# A nanobody against a bacterial amidase domain

The binder covered a surface where a helix of the target ran beside a patch of strands and a short loop. The target was a bacterial N-acetylmuramoyl-L-alanine amidase domain-containing protein, and the binder was a nanobody (VHH). All structures here were modelled, so every effect on binding is a prediction and not a measurement.

Target sequence: MRKINKIIVHCSDSDIEAHQDISVIDYWHRERGFAMVGYHYFITWDGTIQKGRDLERVGAHCVGQNADSIGICLGGRHKFTKVQFTTLKALLFDLITRFNLRTTDVYPHNHFDKNKTCPNFDLDKI

Starting binder: QVQLQESGGGLVQAGGSLRLSCAASGNTSDLYLMGWYRQAPGKEREFVAAINIRGKTFYADSVKGRFTISRDNAKNTVYLQMNSLKPEDTAVYYCASLTSSYWGQGTQVTVSS

Co-folded model of the target and the binder:
């Protein structure tokens, strides 16, 4: 198992209902030249967690940060549901426990990429 | 691979109670975050409750205070105690391993007024 030091939270940047599916993200990432979806988890509007890359595999979601991070993406741009945040918290708590992390090891994507607003919600308020 | 089998669904009067069970079999070593979803006819599936391996619980607002999720790790079984049932709780209830994307076949819960 690779060393996990942090979790990075993203959004899909789309409020289109048909885009609430990791297969769409996988298609977008393959068109960009990735082997598959770059995230480890995707959370749809109904709170479903869809598995992306296995945790043992390095992601493709944050330049310079992929080697030791887990990438979680919420479907949405400006529209997010309460159950998405409930299941995000459940998933974060699980991963923090499993990888012996602290809550301060969870970052929004724009912490590392200042040209973006991703994930378009405040991690501190959820 | 993991198989999830729900049981305990049925017909119940409003205000009544049901207890759902979800038995896991197969390679159960990775069942960290378990939970329940439900889907009413013509509606989107929705999150109901989740419980992690250490017993911490998470609930949708619509069921908080009425439903209780629990687990017995020795039996690889997750439970949903549903009290004060309402007609709007009528749905197929699915057990899931949230982080592994395994799903049960579902069990019908029907709450009559």
């Amino acid at each position: 198992m690779r060393k996990i030091n942090k979790i990075i939270v993203h959004c899909s940047d789309s409020d289109i209902e048909a885009h609430q599916d990791i297969s769409v993200i996988d298609y977008w990432h393959r068109e960009r030249g990735f082997a598959m979806v770059g995230y480890h988890y995707f959370i749809t509007w109904d709170g479903t967690i869809q598995k992306g890359r296995d945790l043992e595999r390095v992601g493709a979601h944050c330049v310079g940060q992929n080697a030791d991070s887990i990438g979680i993406c919420l479907g949405g741009r400006h529209k997010f549901t309460k159950v998405q945040f409930t299941t995000l918290k459940a998933l974060l708590f699980d991963l923090i426990t499993r990888f012996n992390l602290r809550t301060t090891d969870v970052y929004p994507h724009n912490h590392f990429d200042k040209n973006k607003t991703c994930p378009n919600f405040d991690l501190d308020k959820i | 691979q993991v198989q999830l089998q729900e049981s305990g669904g049925g017909l119940v009067q409003a205000g009544g109670s049901l207890r759902l069970s979800c038995a896991a079999s197969g390679n159960t070593s990775d069942l960290y975050l378990m939970g329940w979803y439900r889907q009413a006819p013509g509606k989107e599936r929705e999150f109901v409750a989740a419980i992690n391996i250490r017993g911490k619980t998470f609930y949708a607002d619509s069921v908080k205070g009425r439903f209780t999720i629990s687990r017995d790790n020795a039996k690889n079984t997750v439970y949903l105690q549903m009290n004060s049932l309402k007609p709007e709780d009528t749905a197929v209830y699915y057990c899931a391993s949230l982080t592994s994307s395994y799903w049960g076949q579902g069990t019908q819960v029907t709450v009559s007024s």

Residues are numbered sequentially along each chain, without an antibody numbering scheme. At the start, the binder's CDR1 and CDR2 lay along the target helix, touching K89, A90, F93, T97 and R98. CDR3 reached the target's strand residues Y41 and I49, while the framework met its D46, G47 and T48 and the near end of the helix. This binder was the first working design.

## Design 1

The binder bearing F to L at position 58, in CDR2, was predicted to stick to the target far better than the working design. F58 had rested on the target's K89, A90 and F93, and leucine kept K89 and A90. Binder Y37 left target G47 and T48 to pack against V83 and hydrogen-bond to T87, while binder L33 gained target D94. The smaller side chain probably let the nanobody settle differently against the helix. The mutation was carried forward.

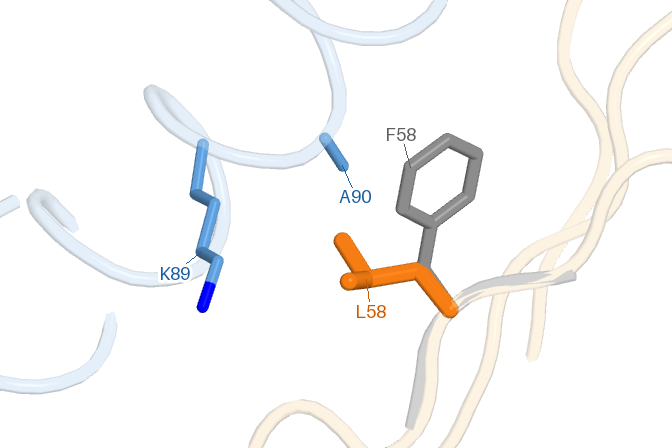
F to L at position 58 beside target K89 and A90, with the old binder laid onto the new pose, the old side chain gray, the new one orange and target residues blue. Here and below, any dashes link polar atoms that lie close in one sampled model; the text follows the consensus of the predictions, so the two can differ.

## Design 2

T to D at position 99, in CDR3, was computed to bind worse than the working design. Threonine had grazed the target's Y41, K51, L91 and D94, and aspartate made similarly faint contact with Y41, I49, K51 and R98. Binder W103 gained a hydrogen bond to target T48, but binder L33 and R54 lost their packing on A90 and T97. A charge may have been awkward in this partly hydrophobic spot. The mutation was dropped.

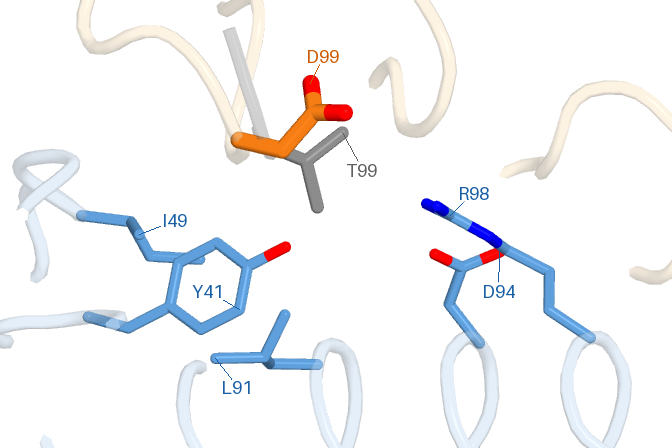
T to D at position 99, with target Y41, I49, L91, D94 and R98.

## Design 3

For L to I at position 98, in CDR3, the model gave essentially unaltered binding. Leucine had brushed the target's I49 and A90, whereas isoleucine brushed I49 and T87. The two isomers apparently filled this loose contact equally well. Leucine stayed.

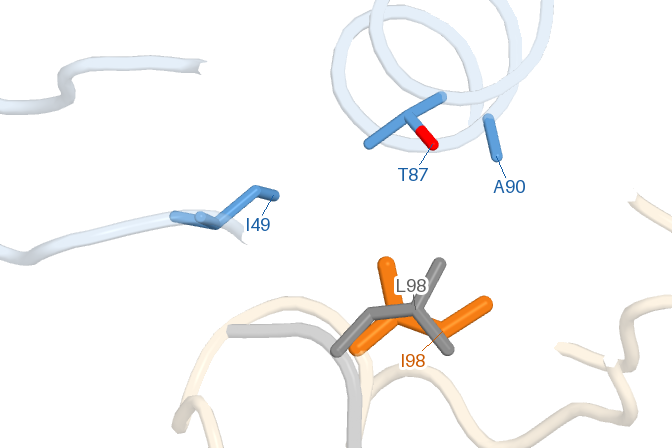
L to I at position 98, with target I49, T87 and A90.

## Design 4

With L to F at position 98 and S to R at position 101, predicted binding was far weaker than in the working design. Phenylalanine pressed more closely on the target's I49 and A90. Arginine traded serine's hydrogen bond to the target's I49 backbone for a salt bridge with D21 and packing on Q50. Binder R45 lost its hydrogen bond to the target's D46 backbone. Either bulky residue might have disturbed the fit, and neither was kept.

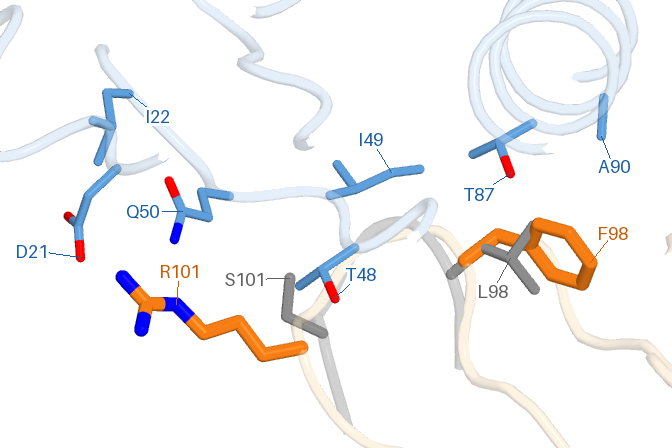
L to F at position 98 and S to R at position 101, with target D21, I49, Q50 and A90 among the residues drawn.

## Design 5

T to A at position 57 and S to E at position 100 gave a likely better binder than the working design. In CDR2, position 57 only skimmed target F93 before and after. In CDR3, serine had grazed target K51, and glutamate found no stable partner. Neighbouring binder T99 now packed against target Y41. These contacts did little to explain the gain, and neither mutation could be credited alone. Both were carried forward.

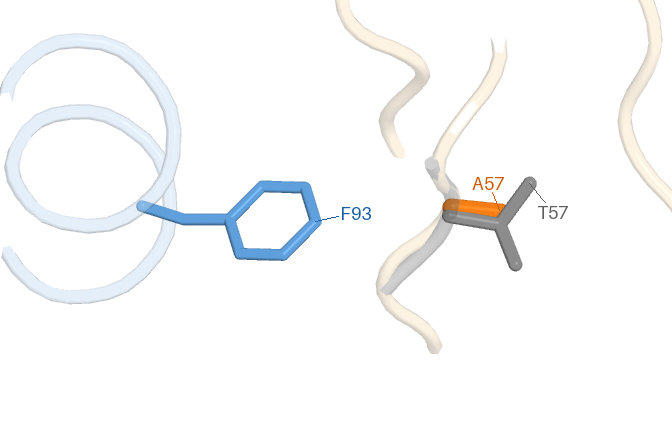
T to A at position 57, with target F93.

## Design 6

The binder bearing R to M at position 54, in CDR2, was predicted to hold the target about as well as the working design. Arginine had packed against target T97 and hydrogen-bonded to its backbone, while methionine only brushed it. That bond seemed to be worth little, perhaps because water could replace it at the edge of the site. Arginine stayed.

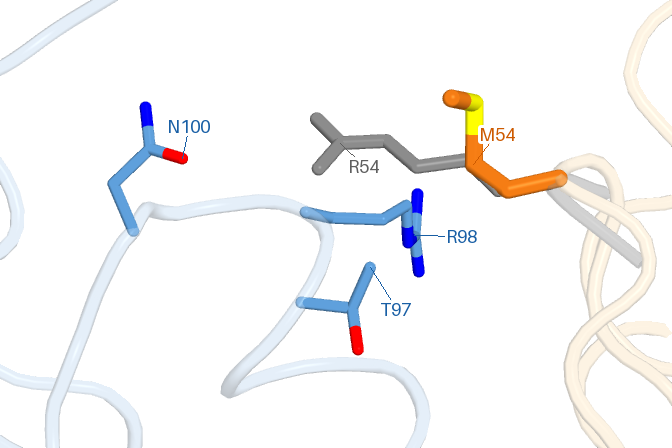
R to M at position 54, with target T97, R98 and N100.

## Design 7

K to R at position 56 with S to G at position 101 was computed to be roughly equivalent to the working design. Arginine lay on target F93 as lysine had, both having long stems suited to an aromatic surface. Glycine lost serine's hydrogen bond to the target's I49 backbone. Binder W103 gained one to target T48, and binder T99 came off Y41. Gains and losses may have cancelled, and neither mutation was kept.

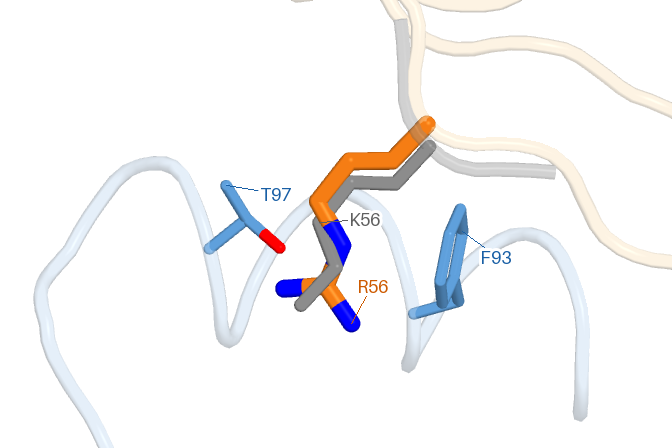
K to R at position 56, with target F93 and T97.

## Design 8

For R to N at position 54 and L to P at position 58, the model returned about the same binding. Asparagine had no steady hold on target T97. Leucine, which by now touched the target's K89, A90 and F93, gave way to a proline that covered A90 and F93. Binder N52 gained target D94, and binder L33 lost A90. A compact nonpolar residue appeared sufficient at position 58. The working design was unchanged.

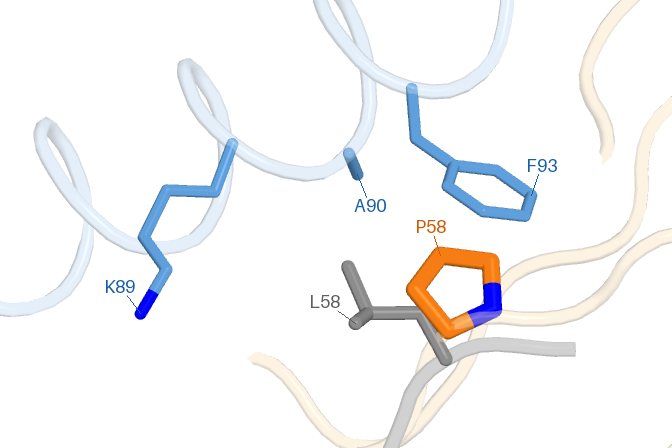
L to P at position 58, with target K89, A90 and F93.

## Design 9

With L to F at position 33 and T to V at position 99, the binding prediction fell far below that of the working design. In CDR1, phenylalanine added target F93 to leucine's contacts with A90 and D94. Valine packed on target K51 in place of Y41. Binder Y32 lost target R98, and binder L58 lost K89. The ring may have crowded the helix, or threonine's hydroxyl may have been missed. Both mutations were dropped.

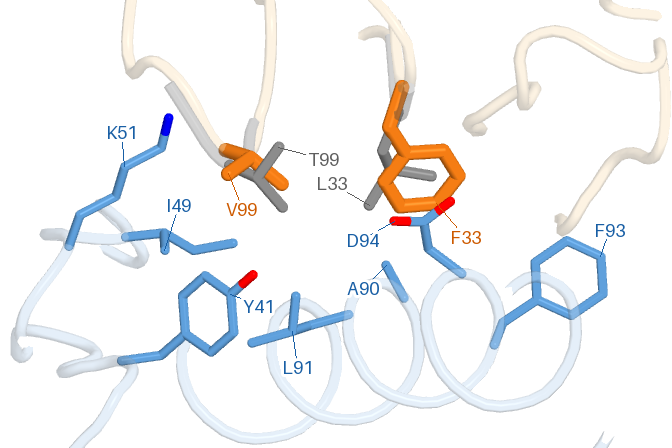
L to F at position 33 and T to V at position 99, with target Y41, K51, A90, F93 and D94 among the residues drawn.

## Design 10

K to R at position 56 and L to F at position 58 made a likely far poorer binder than the working design. Both positions kept their partners on the target helix. However, binder Y37 abandoned target V83 and T87 and returned to G47 and T48, and binder R45 lost its bond to the D46 backbone. Phenylalanine was the probable cause, since Y37 reversed its move from design 1 and R56 had been tolerated in design 7. Neither mutation was kept.

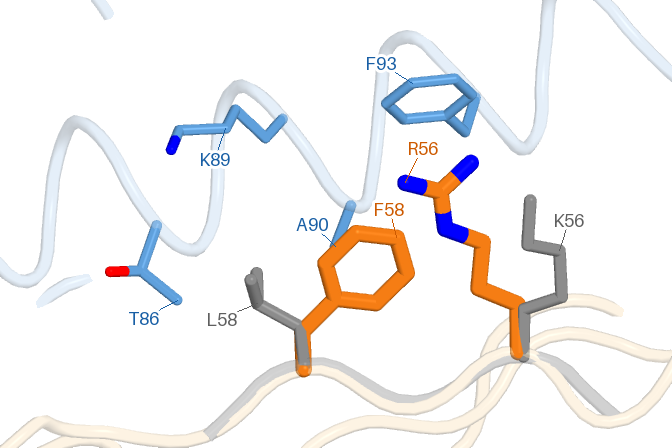
K to R at position 56 and L to F at position 58 near target T86, K89, A90 and F93, with the old binder laid onto the new pose.

## Design 11

The binder bearing T to D at position 99, now alongside A57 and E100, was predicted to bind far worse than the working design. Threonine's packing on target Y41 was lost, and aspartate sat near the like charge of target D94. Binder E100 gained a salt bridge with target K51, while binder L58 lost K89. Repulsion plausibly added to the poor fit of a charge here, already suggested by design 2. Threonine stayed.

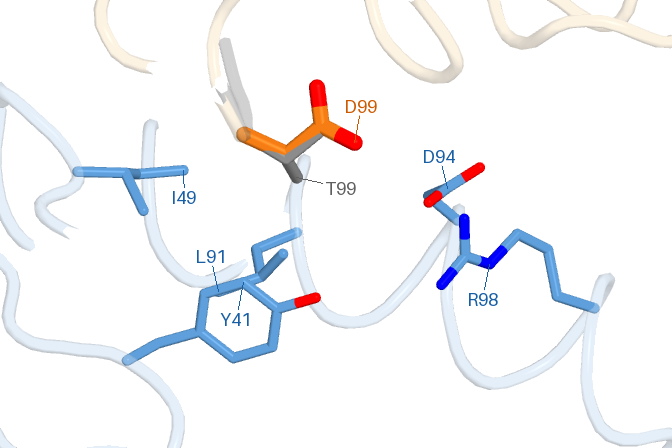
T to D at position 99, with target Y41, I49, L91, D94 and R98.

## Design 12

R to D at position 54 with L to I at position 98 was computed to be about level with the working design. Aspartate gave up arginine's hydrogen bond and only grazed target T97. Isoleucine again brushed the target's I49 and T87, and binder T99 shifted from target Y41 to L91. Even a reversed charge seemed acceptable at position 54. Neither mutation was carried forward.

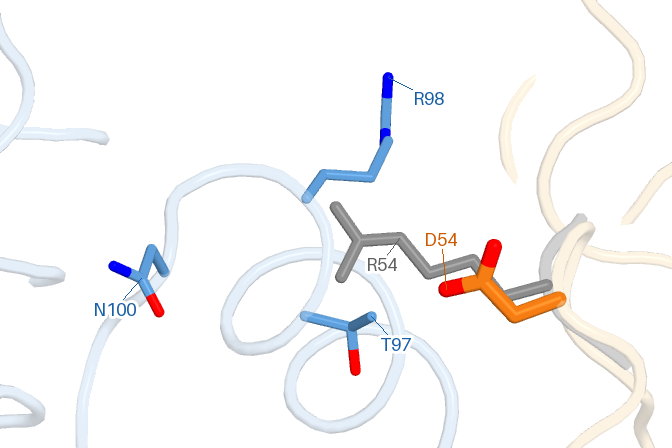
R to D at position 54, with target T97, R98 and N100.

## Design 13

For A to L at position 57 and L to F at position 98, the model indicated greatly impaired binding. Position 57 still only skimmed target F93. Phenylalanine packed on target A90 but lost leucine's light contact with I49. Its presence in design 4 as well suggested that the ring was too large, although it was never tested alone. Both mutations were dropped.

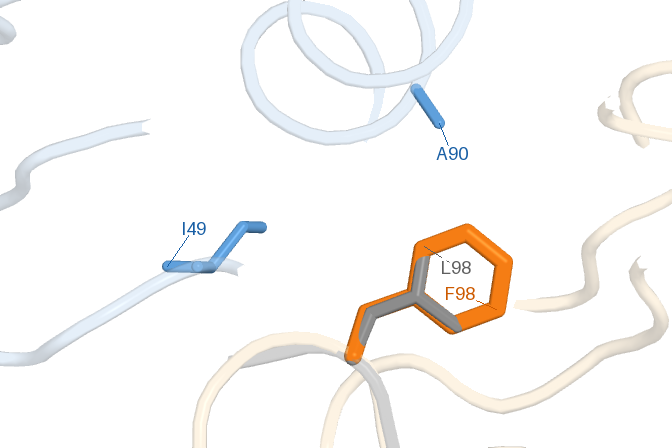
L to F at position 98, with target I49 and A90.

## Design 14

With L to I at position 98 alone, predicted binding was essentially unchanged from the working design. As before, isoleucine grazed the target's I49 and T87 in place of I49 and A90. Binder R45 lost its salt bridge with target D46 at no evident cost. Leucine was retained.

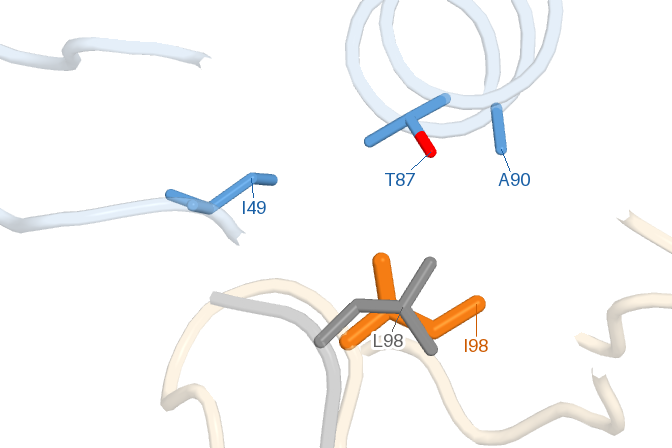
L to I at position 98, with target I49, T87 and A90.

## Design 15

L to I at position 33 and A to D at position 57 gave a binder likely on par with the working design. Isoleucine preserved leucine's packing on the target's A90 and D94, as suited a residue of the same size. Aspartate, like alanine, hardly reached target F93, so its charge probably stayed in solvent. Neither mutation was kept.

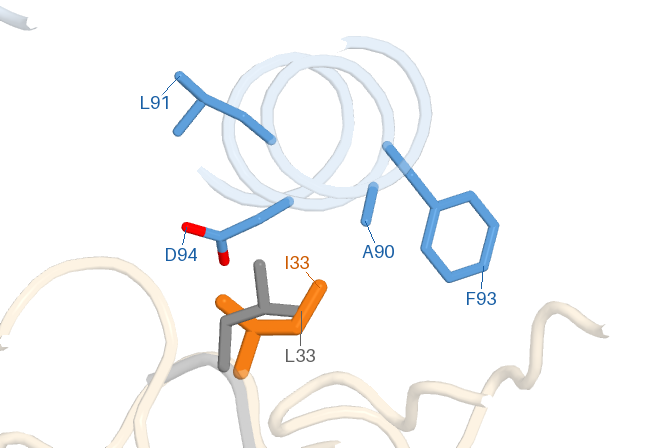
L to I at position 33, with target A90, L91, F93 and D94.

## Design 16

The binder bearing R to P at position 54 was predicted to stick about as well as the working design. Proline lost the hydrogen bond to the target's T97 backbone and kept only a faint touch on that residue. This again suggested that position 54 contributed little. Arginine stayed.

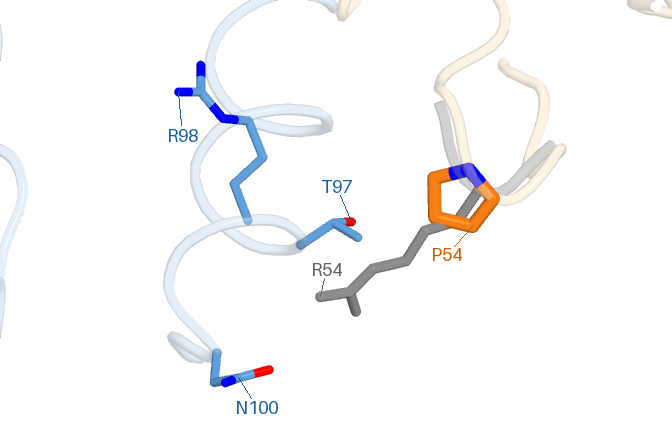
R to P at position 54, with target T97, R98 and N100.

## What the target favored

The best overall was design 5, carrying T to A at position 57, F to L at position 58 and S to E at position 100. It was predicted to bind far better than the starting binder, with a confidently modelled interface.

Final binder: QVQLQESGGGLVQAGGSLRLSCAASGNTSDLYLMGWYRQAPGKEREFVAAINIRGKALYADSVKGRFTISRDNAKNTVYLQMNSLKPEDTAVYYCASLTESYWGQGTQVTVSS

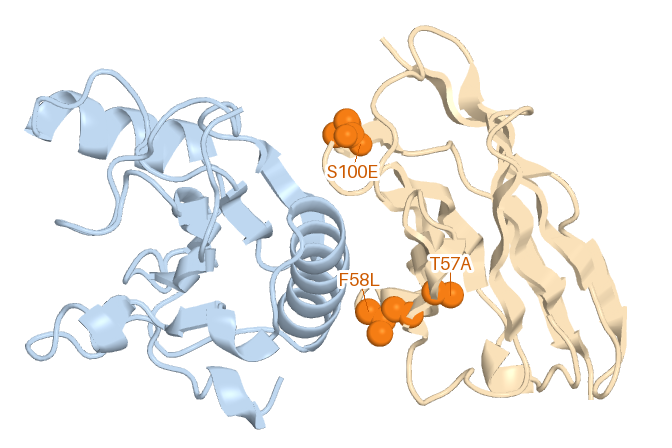
The whole final complex, with the target pale blue, the binder pale orange and side chains that differ from the start as orange spheres.

The predictions favored compact nonpolar side chains against the target helix. Binder position 58, over target K89, A90 and F93, mattered most clearly: leucine suited it, and proline was tolerated in a pair. The favored pose placed binder Y37 on target V83 and T87, binder F47 on T86 and A90, and binder R45 at D46. Leucine or isoleucine served at binder position 33, against target A90 and D94, and at 98, near I49. Small, neutral threonine suited position 99 beside target Y41, and long-stemmed lysine or arginine suited position 56 over F93.

Binder position 54 accepted every replacement tried, and position 57 took alanine or aspartate. The predictions argued against phenylalanine at binder position 58 and aspartate at 99, near target D94. They also cautioned against phenylalanine at 33 and 98, though that evidence came only from paired mutations.